Substitutions in a minibinder against a bacterial Pleckstrin homology domain protein

The target is a bacterial Pleckstrin homology domain-containing protein from the Terrabacteria group.

Target sequence: MAKFEADLTGNLDHFKKYLKNEILNGSVSASFEDEHEEEINGVRCCTMVYERYSYMGGNRVSLNVTILEYEGELRLTAITSGGSQAMFFKLNTFGEEAFLEKLEEAVKAYKCRHTRMISG

Starting binder: PTDPERGRAFAARSTPAMLRALDLKAEAEARGDERGAALAKEALNLELEIDDLLVLYARRPSDRIVRRIRTKLSREEALVAEADRRSGN

Structure prediction before any mutation:
Amino acid sequence: MAKFEADLTGNLDHFKKYLKNEILNGSVSASFEDEHEEEINGVRCCTMVYERYSYMGGNRVSLNVTILEYEGELRLTAITSGGSQAMFFKLNTFGEEAFLEKLEEAVKAYKCRHTRMISG
Amino acid sequence: PTDPERGRAFAARSTPAMLRALDLKAEAEARGDERGAALAKEALNLELEIDDLLVLYARRPSDRIVRRIRTKLSREEALVAEADRRSGN
């Protein structure tokens, strides 16, 4: 199991749409599995679940993304999990980290683009 | 070889490079070698791309996919070799 956390500023609906497109277009086997959104005391929470098949691992890897939004501040947490036997720890680790790496790159690109827009 | 055998052969070739890249990344990070870590990370990104191409190949084999895998695998191996030279110094 692997985890990535990020803080950024932005609009939840815009960032969510961007991130969903990047995840689904970032891998040939990526699929959107489920989504839930609610708001409590001015805090919006969006949870999305994606899956990817790893050929090397011979298994499906899940990605759970939770985004909190309050007054233009976003808090993202992403967690991956995949099943594997103990003999294949590094292959399972690769699959989990690889799925997160696609997400990390997408978040980094989003932050860079929006920072550049603000500065320029 | 049959198409499934070819896919498995690509995976068998890329696995040592991927396993070494995981170790190289951890080692470079531990010693503060940002360049070594970046090389290993790029190699792991190529392994991910190869993994996706192998999914496509299993669904619909083609010579075009084979060429894409070979190109990426050669580059992955080269990146691992460069990162390895940094850790062996």

All structures and binding outcomes here were computed, not measured.

Step 1. In R8E+L54E, the binder's helix 1 residue R8 had grazed target Y55, and L54 on helix 2 had packed against target Y55 and M56. The variant was predicted to bind far less avidly than the running best, the starting design. No reliable pose emerged. A carboxylate probably suited that greasy patch poorly.

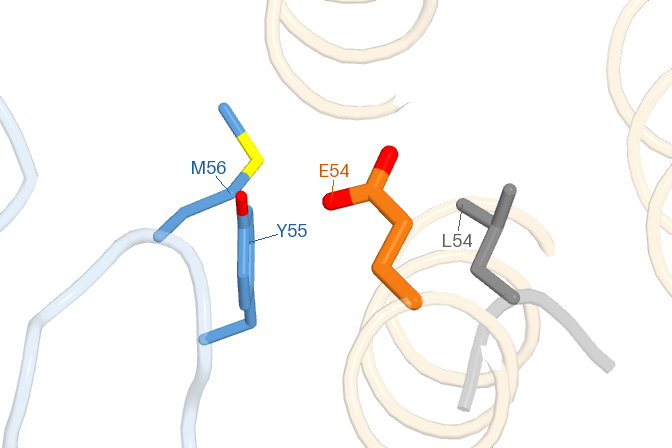
L54E beside target Y55 and M56, with the old side chain gray, the new one orange and target residues blue. Each close-up shows one of several predicted models, with close polar atoms joined by dashes; the text goes by what most predictions agree on, which may be fewer bonds.

Step 2. S14F+M18Y+K41N+N45R replaced M18, which lay against target L91 and F94, and K41, salt-bridged to target E101. S14 had only brushed target M56, and N45 target E101 and E105. The computed result was a large loss, with no dependable pose. The aromatics may have crowded the interface.

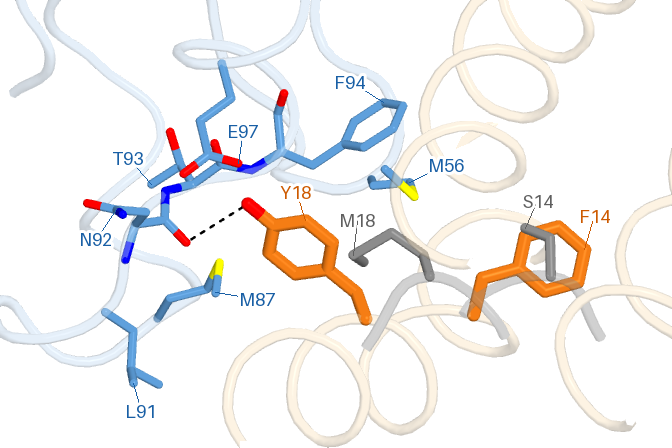
M18Y and S14F near target M56, L91 and F94.

Step 3. K41R+L54F altered the binder's contacts with target E101 and with Y55 and M56, respectively. I'd call it a heavy predicted loser, and its placement was uncertain. Arginine kept the charge, so I suspect the bulkier phenylalanine, though neither was tested alone.

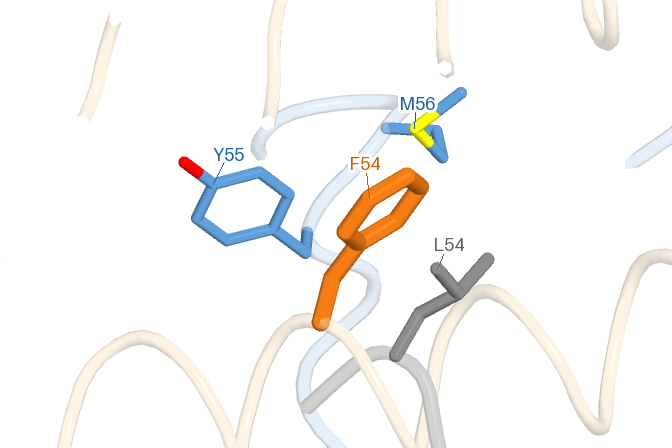
L54F beside target Y55 and M56.

Step 4. M18Q+E47K+L48F+L54V changed M18 and L54 along with helix 2 residues E47, which leaned on target F94, and L48, which met target A98 and K102. Modeling suggested that the binder lost affinity. Without a trustworthy pose, the cause stayed unclear.

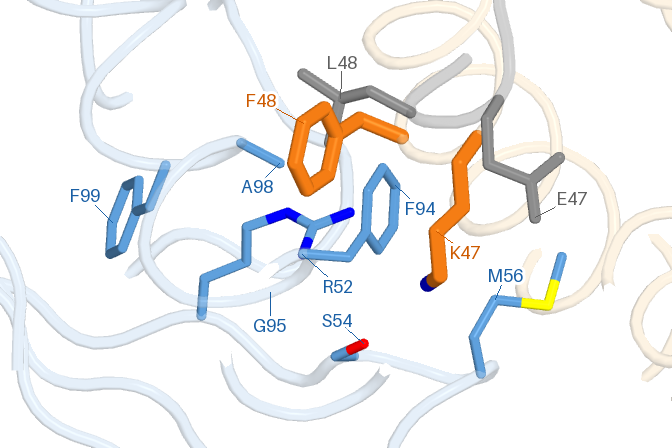
L48F and E47K, overlaid on the earlier design's pose, near target R52, F94 and A98.

Step 5. G36S+L48E paired a helix 2 position lacking steady target contact with the leucine against target A98 and K102. The predicted outcome was essentially no change. E48 kept that packing and formed salt bridges to target R52 and K102. However, binder D51 and D52 lost their bridges to R52, and D52 its hydrogen bond to target S27, so gains and losses probably cancelled. The starting design stayed.

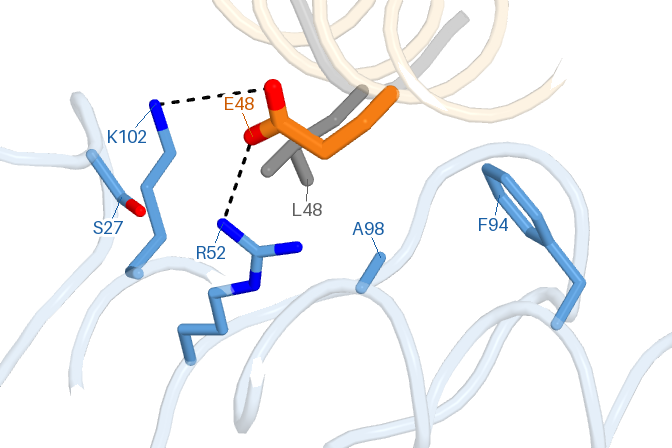
L48E among target R52, A98 and K102.

Step 6. In M18F+L44E+L56I+A58R, M18 and L44 had both rested on target F94, L56 had met target V28, and A58 had skimmed target Y55. This binder was expected to bind much less avidly than the running best. No convincing complex formed in the model; placing a charge against F94 was one plausible cost.

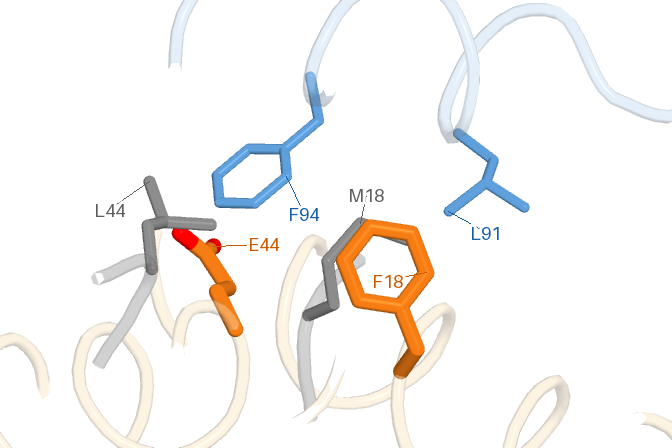
M18F and L44E near target L91 and F94.

Step 7. L48I+L56Y replaced the leucines touching target A98 and K102 and target V28, respectively. The variant was predicted to bind less avidly, with no settled pose. Both side chains could still offer nonpolar surface, so shape may have been the problem.

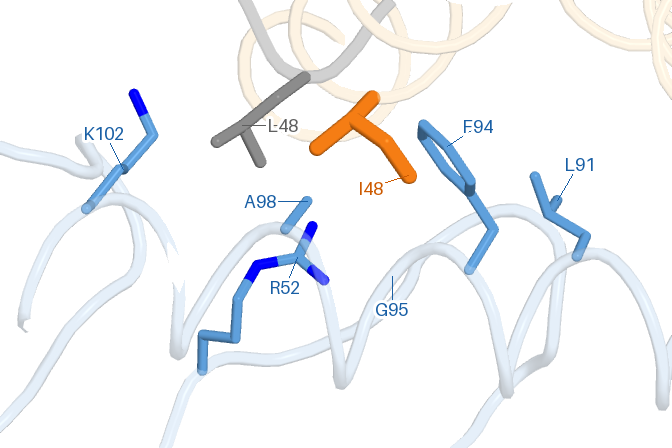
L48I near target R52, A98 and K102.

Step 8. In L22I+E47Q+L56E+R59S, helix 1 residue L22 had packed on target K90, E47 on target F94 and L56 on target V28, while R59 had grazed target V28 and S29. The computed result was a loss. The pose was unresolved, although glutamate seemed a poor partner for the nonpolar V28.

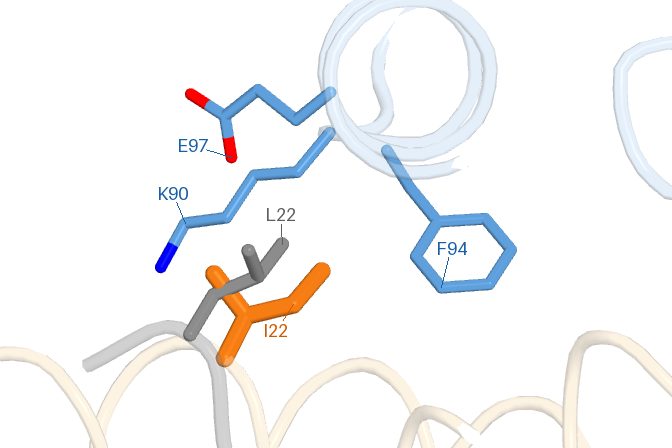
L22I near target K90, F94 and E97.

Step 9. G7A+A11R+L22A+L48D changed L22 and L48 again, plus G7 and A11 on helix 1, which had brushed target Y55 and packed on target Y55 and M56, respectively. I'd call it neutral in the predictions, and it was not kept. R11 added a hydrogen bond to the target M56 backbone, while A22 lost contact. D48 bridged to target R52 and K102, apparently at the expense of binder D51 and D52, echoing the trade in step 5.

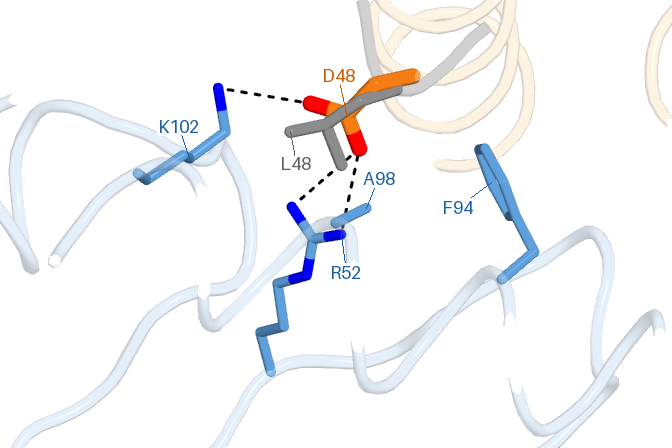
L48D among target R52, A98 and K102.

Step 10. A11I+L44H replaced the alanine against target Y55 and M56 and the leucine against target F94. Modeling suggested a drop in affinity and gave no reliable pose. Arginine had fitted at 11, so size alone was an unlikely explanation; isoleucine's branching or histidine's polarity may have mattered.

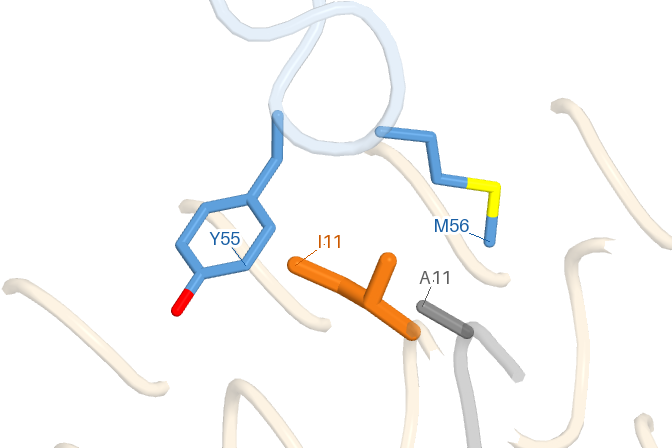
A11I beside target Y55 and M56.

Step 11. E47A+L48Y changed the glutamate on target F94 and the leucine on target A98 and K102. The predicted outcome was a large improvement, and this became the running best. A47 still touched F94. Y48 packed against target R52, A98, F99 and K102 and hydrogen-bonded to R52, while binder N45 and D51 gained hydrogen bonds to target K102 and S54. Some packing on target M56 and L91 was lost. Tyrosine probably filled the site without competing with the binder's aspartates, though removing the charge beside F94 may also have helped.

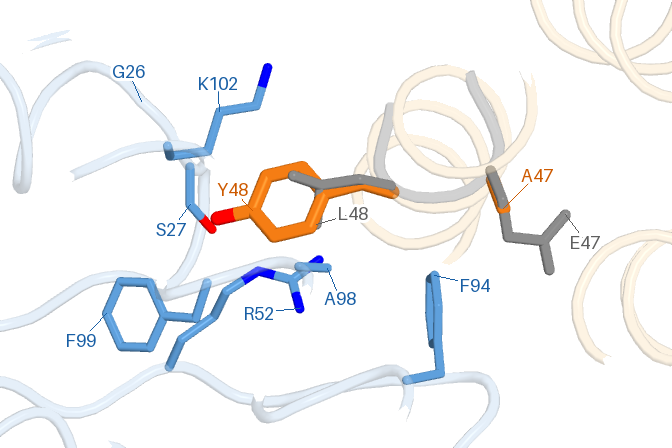
L48Y and E47A near target R52, F94, A98, F99 and K102.

Step 12. In T15I+I50F, helix 1 residue T15 had just reached target M56 and L91, and I50 on helix 2 had made no steady contact. The binder was expected to bind about as avidly as the running best and was not kept. I15 packed on both target residues and F50 on M56, but binder V55 left target Y53, perhaps offsetting the gain.

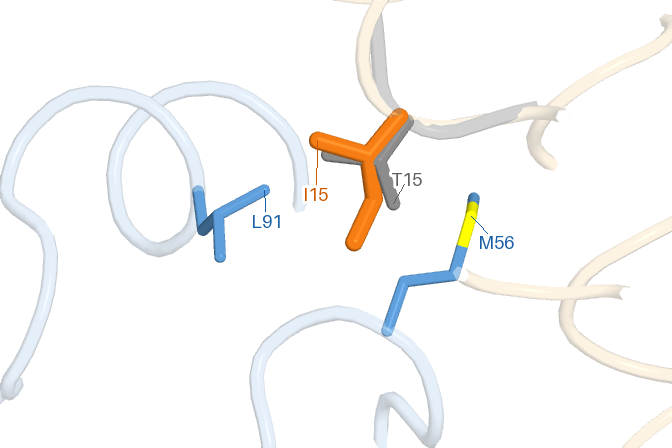
T15I beside target M56 and L91.

Step 13. N45Y+D52K replaced N45, hydrogen-bonded to target K102, and D52, which had hydrogen-bonded to target S27 and the V28 backbone and salt-bridged to target R52. The variant was predicted to bind far less avidly. Y45 made no lasting contact, K52 sat close to the positive target K102, and binder Y48 lost its hydrogen bond to R52. Reversing a charge at this basic patch was probably costly.

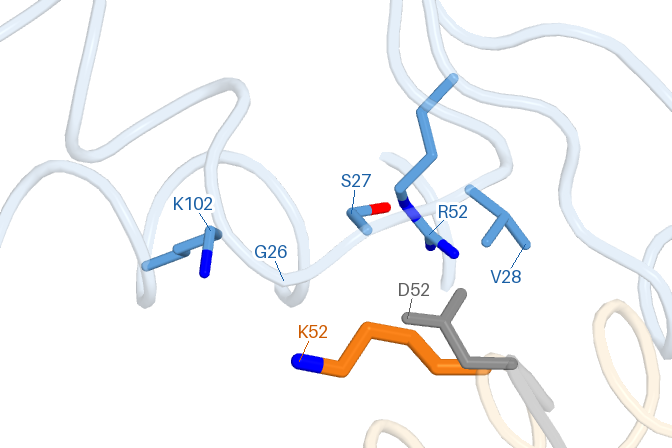
D52K near target S27, V28, R52 and K102.

Step 14. M18V+I50F+T71S+S74E changed M18, now packing only on target F94, plus I50 and the helix 3 residues T71 and S74, which had no steady target contact. The computed result was a gain, and all four substitutions were carried forward. V18 touched target M56 and F94, F50 packed on M56, and the helix 3 positions stayed out of contact. Better coverage of M56 may explain it, but I50F had brought no gain alongside T15I, so it could not take sole credit.

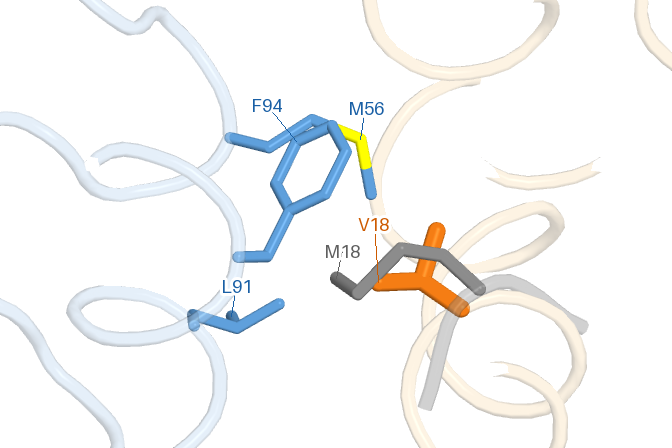
M18V among target M56, L91 and F94.

Step 15. A47P+F50S replaced the alanine on target F94 and the phenylalanine on target M56. I'd call it a predicted loser. P47 touched both, but S50 touched neither, and helix 1 contacts with target Y55 and F94 were rearranged or lost. Proline likely strained helix 2, while serine gave up nonpolar packing.

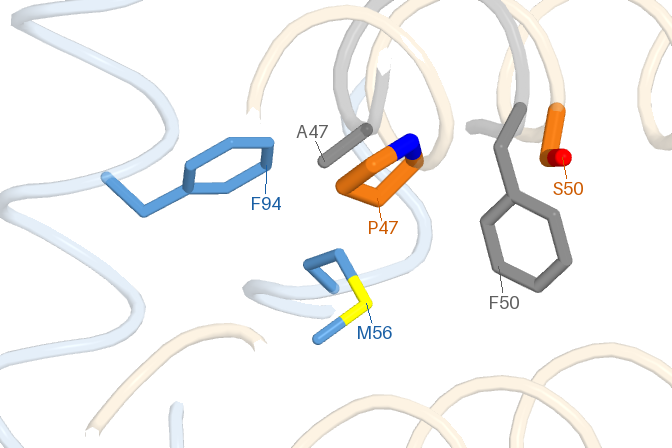
A47P and F50S near target M56 and F94.

Step 16. In R8Y+A58F, R8 had made a backbone hydrogen bond to target Y55, which A58 only grazed. Modeling suggested a steep loss of affinity. Y8 lost contact and F58 packed on Y55, while binder A11, T15 and K25 lost their contacts with target Y55, L91 and E97, respectively. The added bulk may have displaced helix 1.

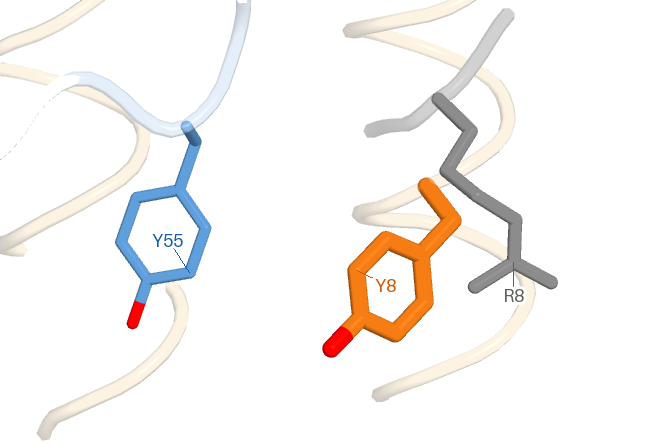
R8Y near target Y55.

Step 17. R8E+T15E+L22A+Y48D changed R8 at target Y55, T15 on target L91, L22 on target K90 and F94, and Y48 in its site around target R52. The predicted outcome was a decline. E8 kept the backbone hydrogen bond and E15 packed on target F88 and L91, but A22 lost contact. D48 bridged to target R52 and K102 yet no longer reached F99. Salt bridges apparently failed to make up for the lost packing.

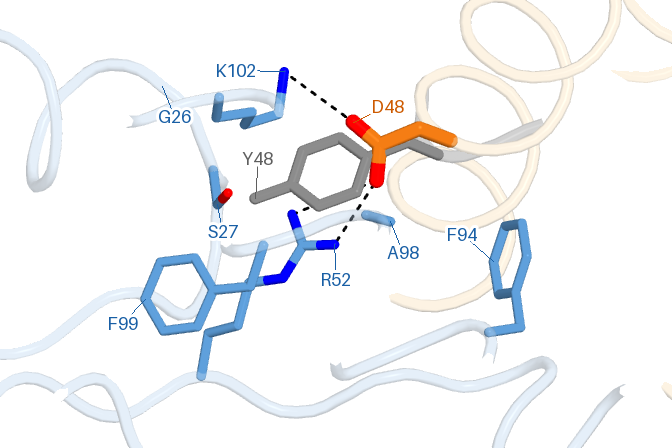
Y48D near target R52, A98, F99 and K102.

Step 18. L44F+E49Y+D51I+D52W replaced L44 on target F94, E49 bridged to target K102, and both aspartates bridged to target R52. D51 had also hydrogen-bonded to target S54 and the Y55 and M56 backbone. This binder was expected to bind far less avidly, and no credible pose was found. The replacements probably could not sustain that polar network.

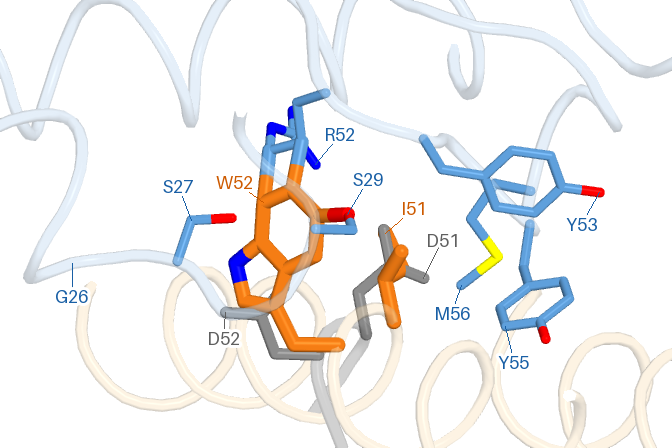
D51I and D52W near target S27, R52, Y55 and M56.

Step 19. G7M+K25H+Y48K+D51Q changed G7, which skimmed target Y55, helix 1 residue K25, bridged to target E97, and Y48 and D51, both engaged with target R52. The variant was predicted to bind much less avidly, with no dependable pose. Adding a positive charge and removing a negative one beside R52 likely hurt.

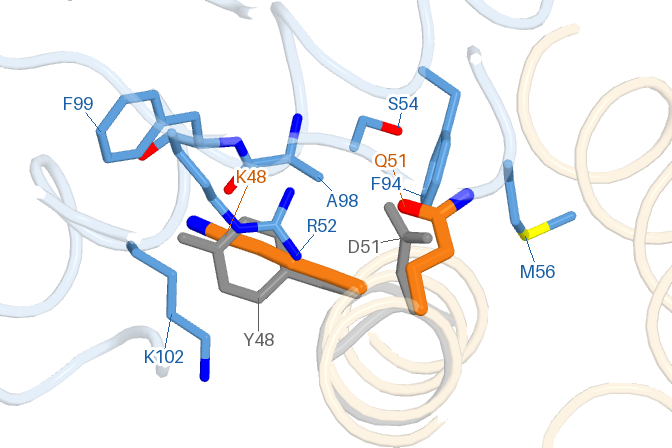
D51Q and Y48K, overlaid on the earlier design's pose, near target R52, S54 and K102.

The overall best came from step 14 and carried M18V+E47A+L48Y+I50F+T71S+S74E. It had a confidently modeled interface and was predicted to bind far better than the start.

Final binder: PTDPERGRAFAARSTPAVLRALDLKAEAEARGDERGAALAKEALNLAYEFDDLLVLYARRPSDRIVRRIRSKLEREEALVAEADRRSGN

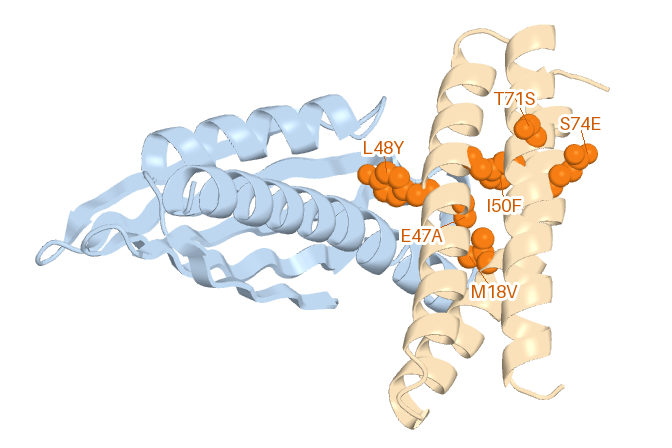
The whole final complex, with the target pale blue, the binder pale orange and side chains that differ from the start as orange spheres.

The predictions favored a binder whose helix 2 meets the target's basic patch with Y48 against R52, A98, F99 and K102, supported by acidic residues at 49, 51 and 52 and by N45. Around target M56, L91 and F94, they favored nonpolar packing from binder V18, L19, L22, L44, A47 and F50, with binder L54 on target Y55 and binder V55 and L56 on target V28. Binder D23 and K25 supplied salt bridges to target K90 and E97.

They disfavored variants with lysine at binder 48 or 52, aromatics at 18, proline at 47, added bulk at 8 and 58 together, or replacements for L44, D51, L54 or L56. Substitutions always came in groups, so each of these single-position preferences remains an inference.